The target is flavodoxin from Meiothermus.

Target sequence: MGTWRILIAYASRLGSTREIAQVIGKVLARRGIGVEVRPVEEVEHLEGYQAVMVGSPIREGQWLPEARDFVQTHRDALRQLPLVYFAVSGLMSNPTPEHFHEVYGYLSEVRAMAEPWEVGIFAGSLDYDRLEPHQLVKVLSKGLPKGDFRRWQDVQAWAEDVADRLLLEQARQQASRSGEKSFKPSSGDTPKPG

Starting nanobody, numbered sequentially along the chain rather than by an antibody scheme: QVQLQESGGGLVQPGGSLRLSCAASGSAFSKYNLGWYRQPPGKQREWVATITTKGETSYADSVKGRFAISRDNAKNTVYLQMNDLKPEDTAVYYCNAFDNVRISWGQGTQVTVSS

All structures and binding effects here are computed predictions, not measurements.

The first variant pairs R102→M with I103→F in the nanobody's CDR3 loop, and predicted affinity falls sharply. In the starting design, R102 lies against the target's W158 and D161 and forms a salt bridge with the latter, while I103 nestles against the target's F100 and Y104. Methionine cannot supply the charge, and phenylalanine needs more room than isoleucine. The variant has no reliable modelled placement on the target, and either change could be responsible.

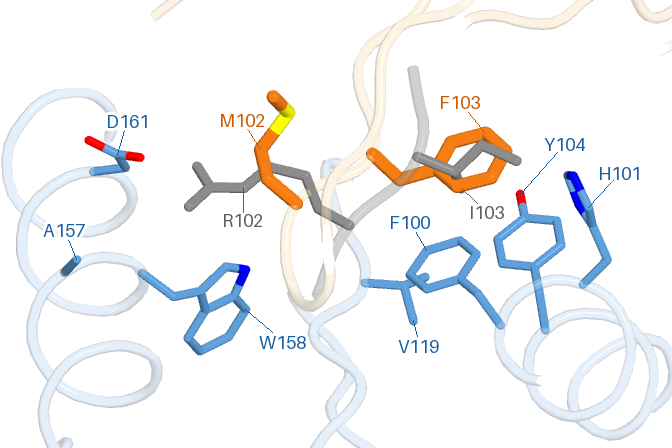
R102→M and I103→F near the target's F100, Y104, W158 and D161, with old side chains in gray, new ones in orange and target residues in blue. Each close-up shows one of several predicted models, with close polar atoms joined by dashes; the description keeps to bonds found in a majority of the models.

N100→I, also in CDR3, ranks far worse than the starting design. The asparagine rests against P95, in a loop of the target. A hydrophobic side chain might seem a natural partner for proline, but with isoleucine the predicted binding arrangement becomes uncertain. The contact alone doesn't explain this, though asparagine accepts backbone shapes that a β-branched residue resists, which could matter in a loop.

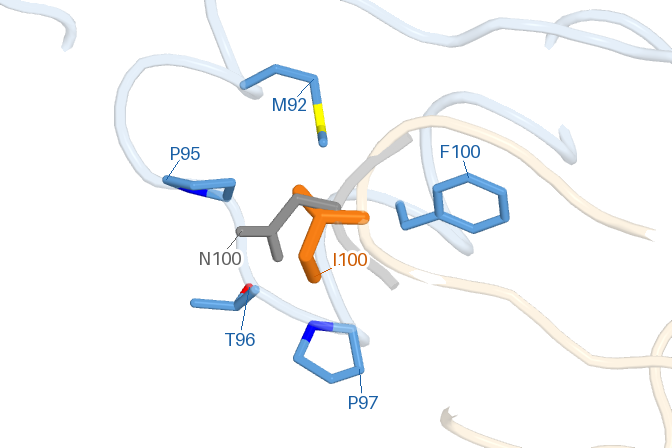
N100→I beside the target's M92, P95, P97 and F100.

With R102→A alone, the predicted effect is strongly negative. Cutting the nanobody's arginine back to a methyl group removes both the charge that pairs with the target's D161 and the long chain that covers the target's W158. No dependable complex emerges. This side chain appears to be important, although the change cannot separate the value of its charge from that of its packing.

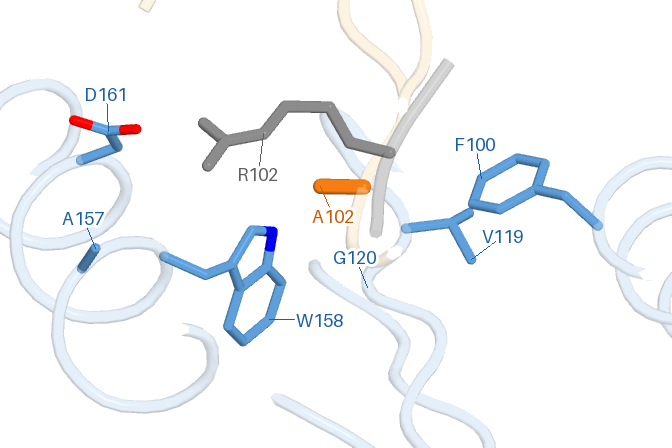
R102→A with the target's V119, A157, W158 and D161.

Combining F98→M and R102→E gives a much poorer predicted binder. The nanobody's F98, in CDR3, sits against P97, F100 and H101 on a target helix, and methionine swaps its flat ring for a flexible chain. Glutamate at position 102 would face the target's D161 with a like charge. Repulsion is a plausible cause, but the placement is too uncertain to check, and the methionine's share is unknown.

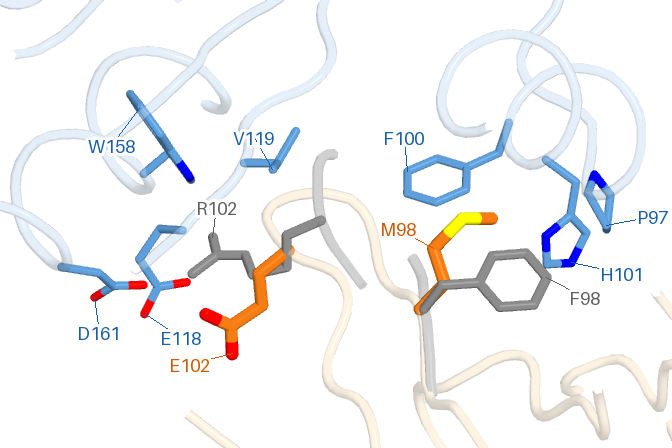
F98→M and R102→E, laid onto the earlier design's pose, with the target's P97, F100, H101, W158 and D161.

D99→Q is predicted to diminish binding greatly. This CDR3 aspartate only grazes the target's F100, yet replacing it with a longer, neutral side chain leaves the nanobody without a convincing position on the target. So slight a contact doesn't account for the loss. The aspartate may instead help hold the loop in shape.

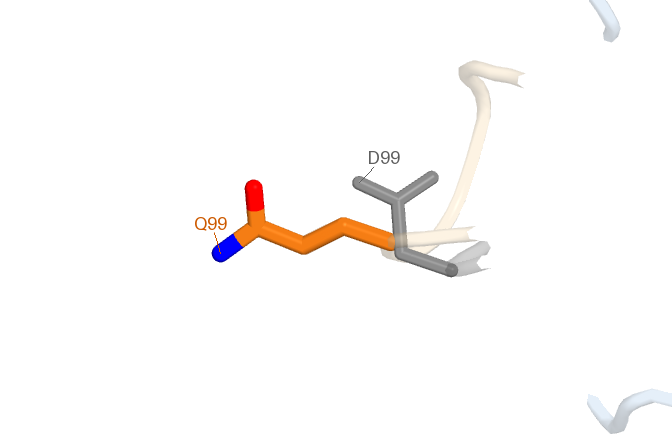
D99→Q, with no target residue close enough to be drawn.

The next variant carries D99→F and V101→L, and it ranks far below the starting design. The nanobody's V101 makes a backbone-to-backbone hydrogen bond with I121, in a target strand, and tucks its side chain against the target's F122, D154 and W158. Leucine reshapes that side chain just as phenylalanine replaces the small, charged residue at 99. The resulting complex is too uncertain to show which matters more.

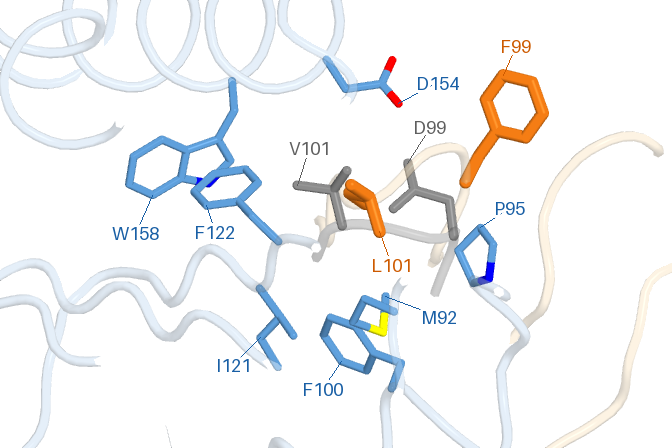
D99→F and V101→L among the target's P95, F100, I121, F122, D154 and W158.

Predicted affinity drops steeply when N100→Q is joined with R102→L. Glutamine keeps the amide of the nanobody's N100 but lengthens the side chain that meets the target's P95. Leucine could in principle cover some of the target's W158, but it offers no charge to D161. No trustworthy arrangement is found, which fits a need for the salt bridge without ruling out harm from the glutamine.

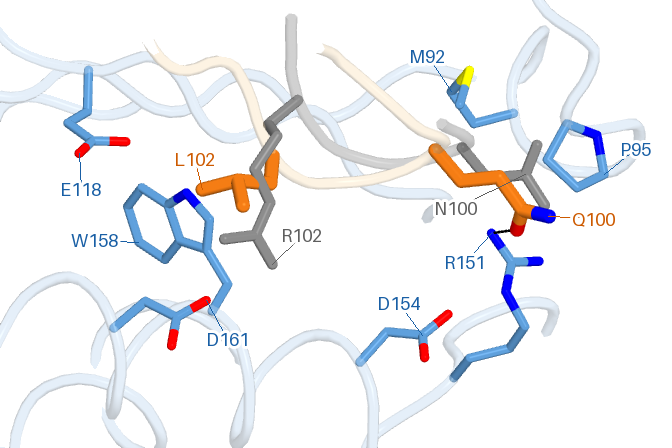
N100→Q and R102→L near the target's M92, P95, W158 and D161.

V101→A makes the nanobody a far poorer predicted binder. Alanine still has the backbone atoms needed to hydrogen-bond with the target's I121, but it presents much less surface to the target's F122, D154 and W158. The model no longer settles on a complex, suggesting that the backbone pairing needs support from a well-fitting side chain.

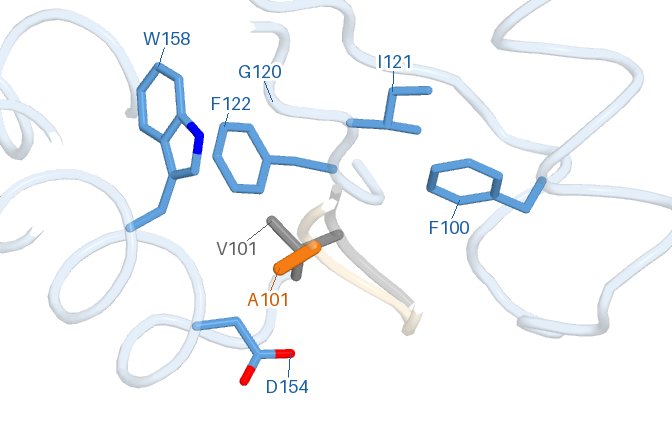
V101→A, laid onto the earlier design's pose, with the target's I121, F122, D154 and W158.

On its own, V101→L also has a large negative predicted effect, again with no reliable placement. Leucine is at least as hydrophobic as valine, so greasiness alone evidently doesn't satisfy the patch around the target's F122 and W158. Shape may be the issue, since leucine branches farther from the backbone. This change would have been enough to explain the earlier result with D99→F.

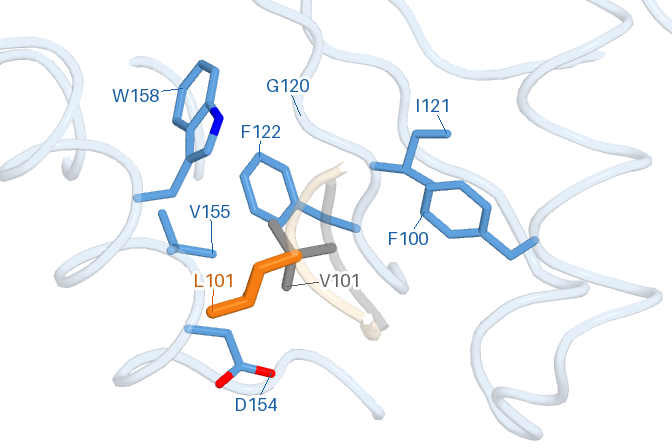
V101→L, laid onto the earlier design's pose, with the target's I121, F122, D154 and W158.

F98→V leaves predicted affinity about where it was. The smaller side chain keeps the contact with the target's F100 but no longer reaches its P97 or H101. Elsewhere, the nanobody's V101 gains packing against the target's I121, and its N100 loses touch with the target's P95. A nonpolar contact with F100 may be most of what position 98 needs to provide. With nothing gained overall, the starting design remains the best design so far.

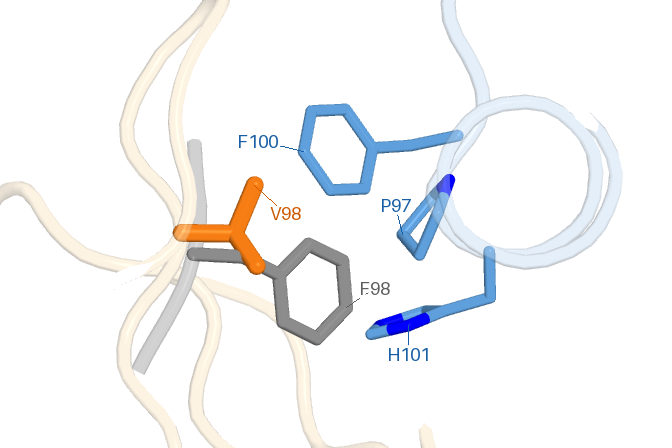
F98→V against the target's P97, F100 and H101.

Making T52→S in CDR2 together with D99→V in CDR3 yields a variant that ranks much worse. Both original residues are at the fringe of the interface, T52 brushing the target's P97 and D99 its F100, so the contacts say little about why the predicted complex becomes unreliable. Losing the aspartate is a reasonable suspect, given the result for D99→Q, but the serine is never tested alone.

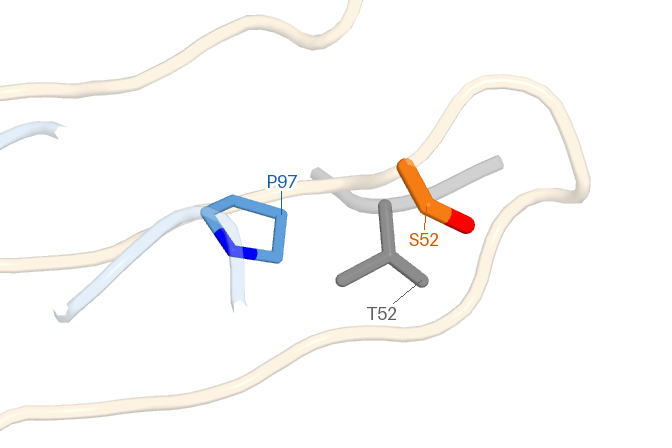
T52→S next to the target's P97.

Two changes in CDR2, T50→Y and E56→K, are predicted to boost binding substantially. The nanobody's T50 only skims the target's P97 and H101, whereas the longer tyrosine lies against the target's P97 and E98 and hydrogen-bonds to E98. Position 56 has no consistent target contact as either glutamate or lysine, though reversing its charge could make this face of the nanobody more welcoming to the acidic E98. The new contacts come from the tyrosine, but the credit cannot be divided between the changes. Both are carried forward in what is now the best design so far.

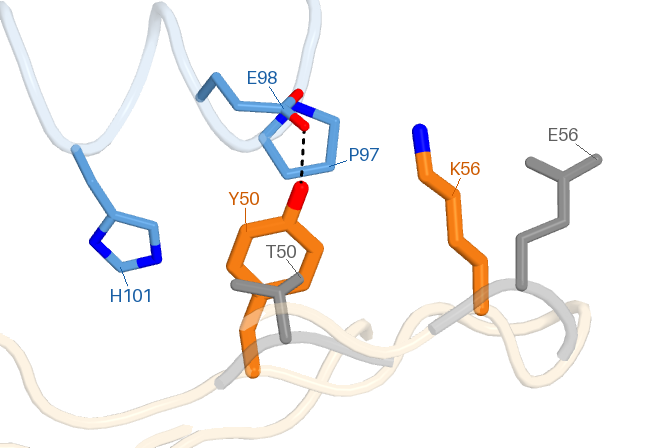
T50→Y and E56→K near the target's P97, E98 and H101.

Added to that design, F98→N sends predicted affinity down sharply. A small polar amide replaces the ring that meets the target's P97, F100 and H101, and the nanobody loses its well-defined position. Valine was tolerated here in the starting design, so reduced size is unlikely to be the whole story. More probably, asparagine is a poor partner for the hydrophobic face of the target's F100.

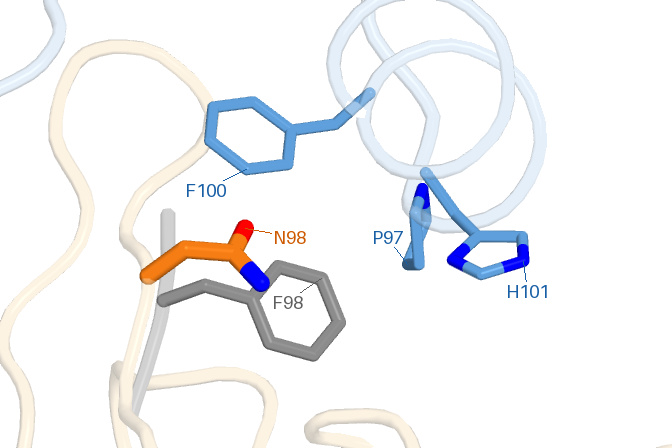
F98→N with the target's P97, F100 and H101.

V101→I with I103→T ranks far behind the best design so far. Isoleucine keeps valine's β-branch and adds a carbon beside the target's F122 and W158. Threonine shortens the side chain at 103 and brings a hydroxyl to the aromatic surface of the target's F100 and Y104. Either could upset the fit, and without a credible modelled complex the two cannot be told apart.

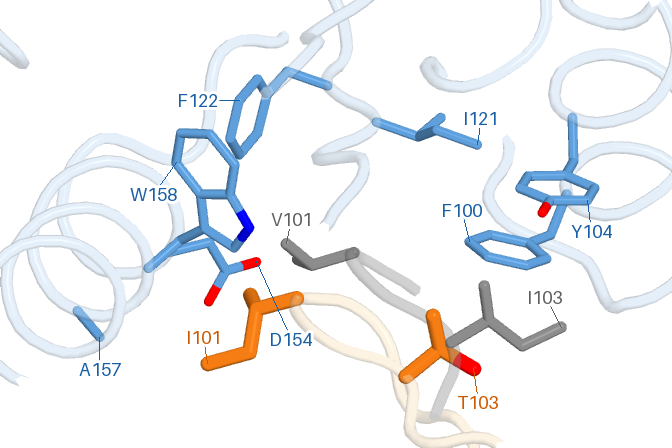
V101→I and I103→T, laid onto the earlier design's pose, with the target's F100, Y104, F122 and W158.

With V101→Y, predicted affinity rises. Tyrosine preserves the backbone hydrogen bond to the target's I121 and meets the same F122, D154 and W158 that valine did. Its broad, flat ring may suit these aromatic neighbours in a way that alanine and leucine do not, though the unchanged partners leave the reason open. The rest of the interface shifts too. The nanobody's N33 now touches the target's P97, and its Q44 the target's A112. Its Y50 moves from the target's P97 to H101, while its Y37 gives up both packing and a hydrogen bond with that histidine. The change is kept.

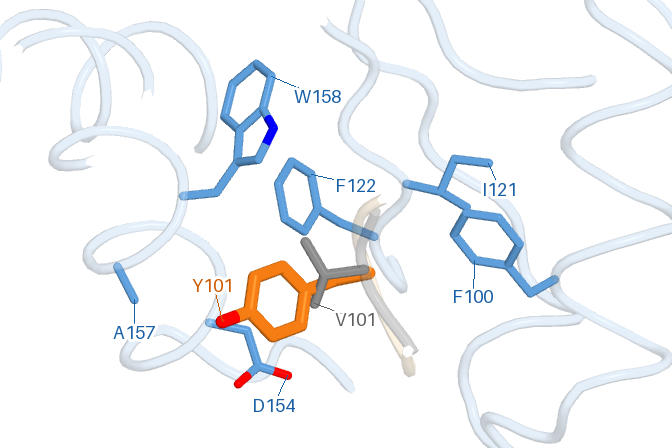
V101→Y among the target's F100, I121, F122, D154 and W158.

The best design overall carries T50→Y, E56→K and V101→Y. It ranks far better than the starting nanobody, and its interface is predicted with confidence. In this final model, the nanobody's K56 forms a salt bridge with the target's E98, a contact it did not hold when first introduced.

Final sequence: QVQLQESGGGLVQPGGSLRLSCAASGSAFSKYNLGWYRQPPGKQREWVAYITTKGKTSYADSVKGRFAISRDNAKNTVYLQMNDLKPEDTAVYYCNAFDNYRISWGQGTQVTVSS

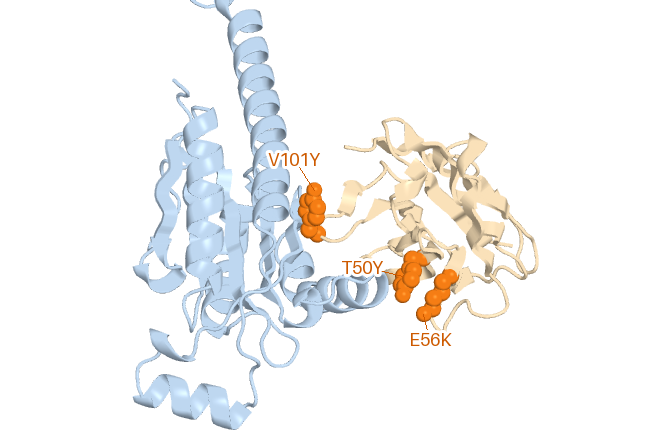
The whole final complex, with the target in pale blue, the nanobody in pale orange and the side chains that differ from the start as orange spheres.

For this target, the predictions favor a CDR3 that pairs its backbone with the target's I121 and covers the aromatic residues on either side. At nanobody position 101, tyrosine does best against the target's F122 and W158, with valine workable and alanine or leucine to be avoided. Position 102 favors arginine, which pairs with the target's D161; every variant that removed it ranked far worse. Position 98 prefers a nonpolar side chain against the target's F100, with phenylalanine or valine serving and asparagine disfavored. Isoleucine is the safe choice at 103, against the target's F100 and Y104, though its replacements were only tried alongside other changes.

The predictions also favor leaving the nanobody's D99 and N100 alone, since their light contacts did not make them easy to replace. The room for gain lies in CDR2, where tyrosine at 50 and lysine at 56, taken together, give the target's helix around P97, E98 and H101 an aromatic surface to rest against and a positive charge to pair with.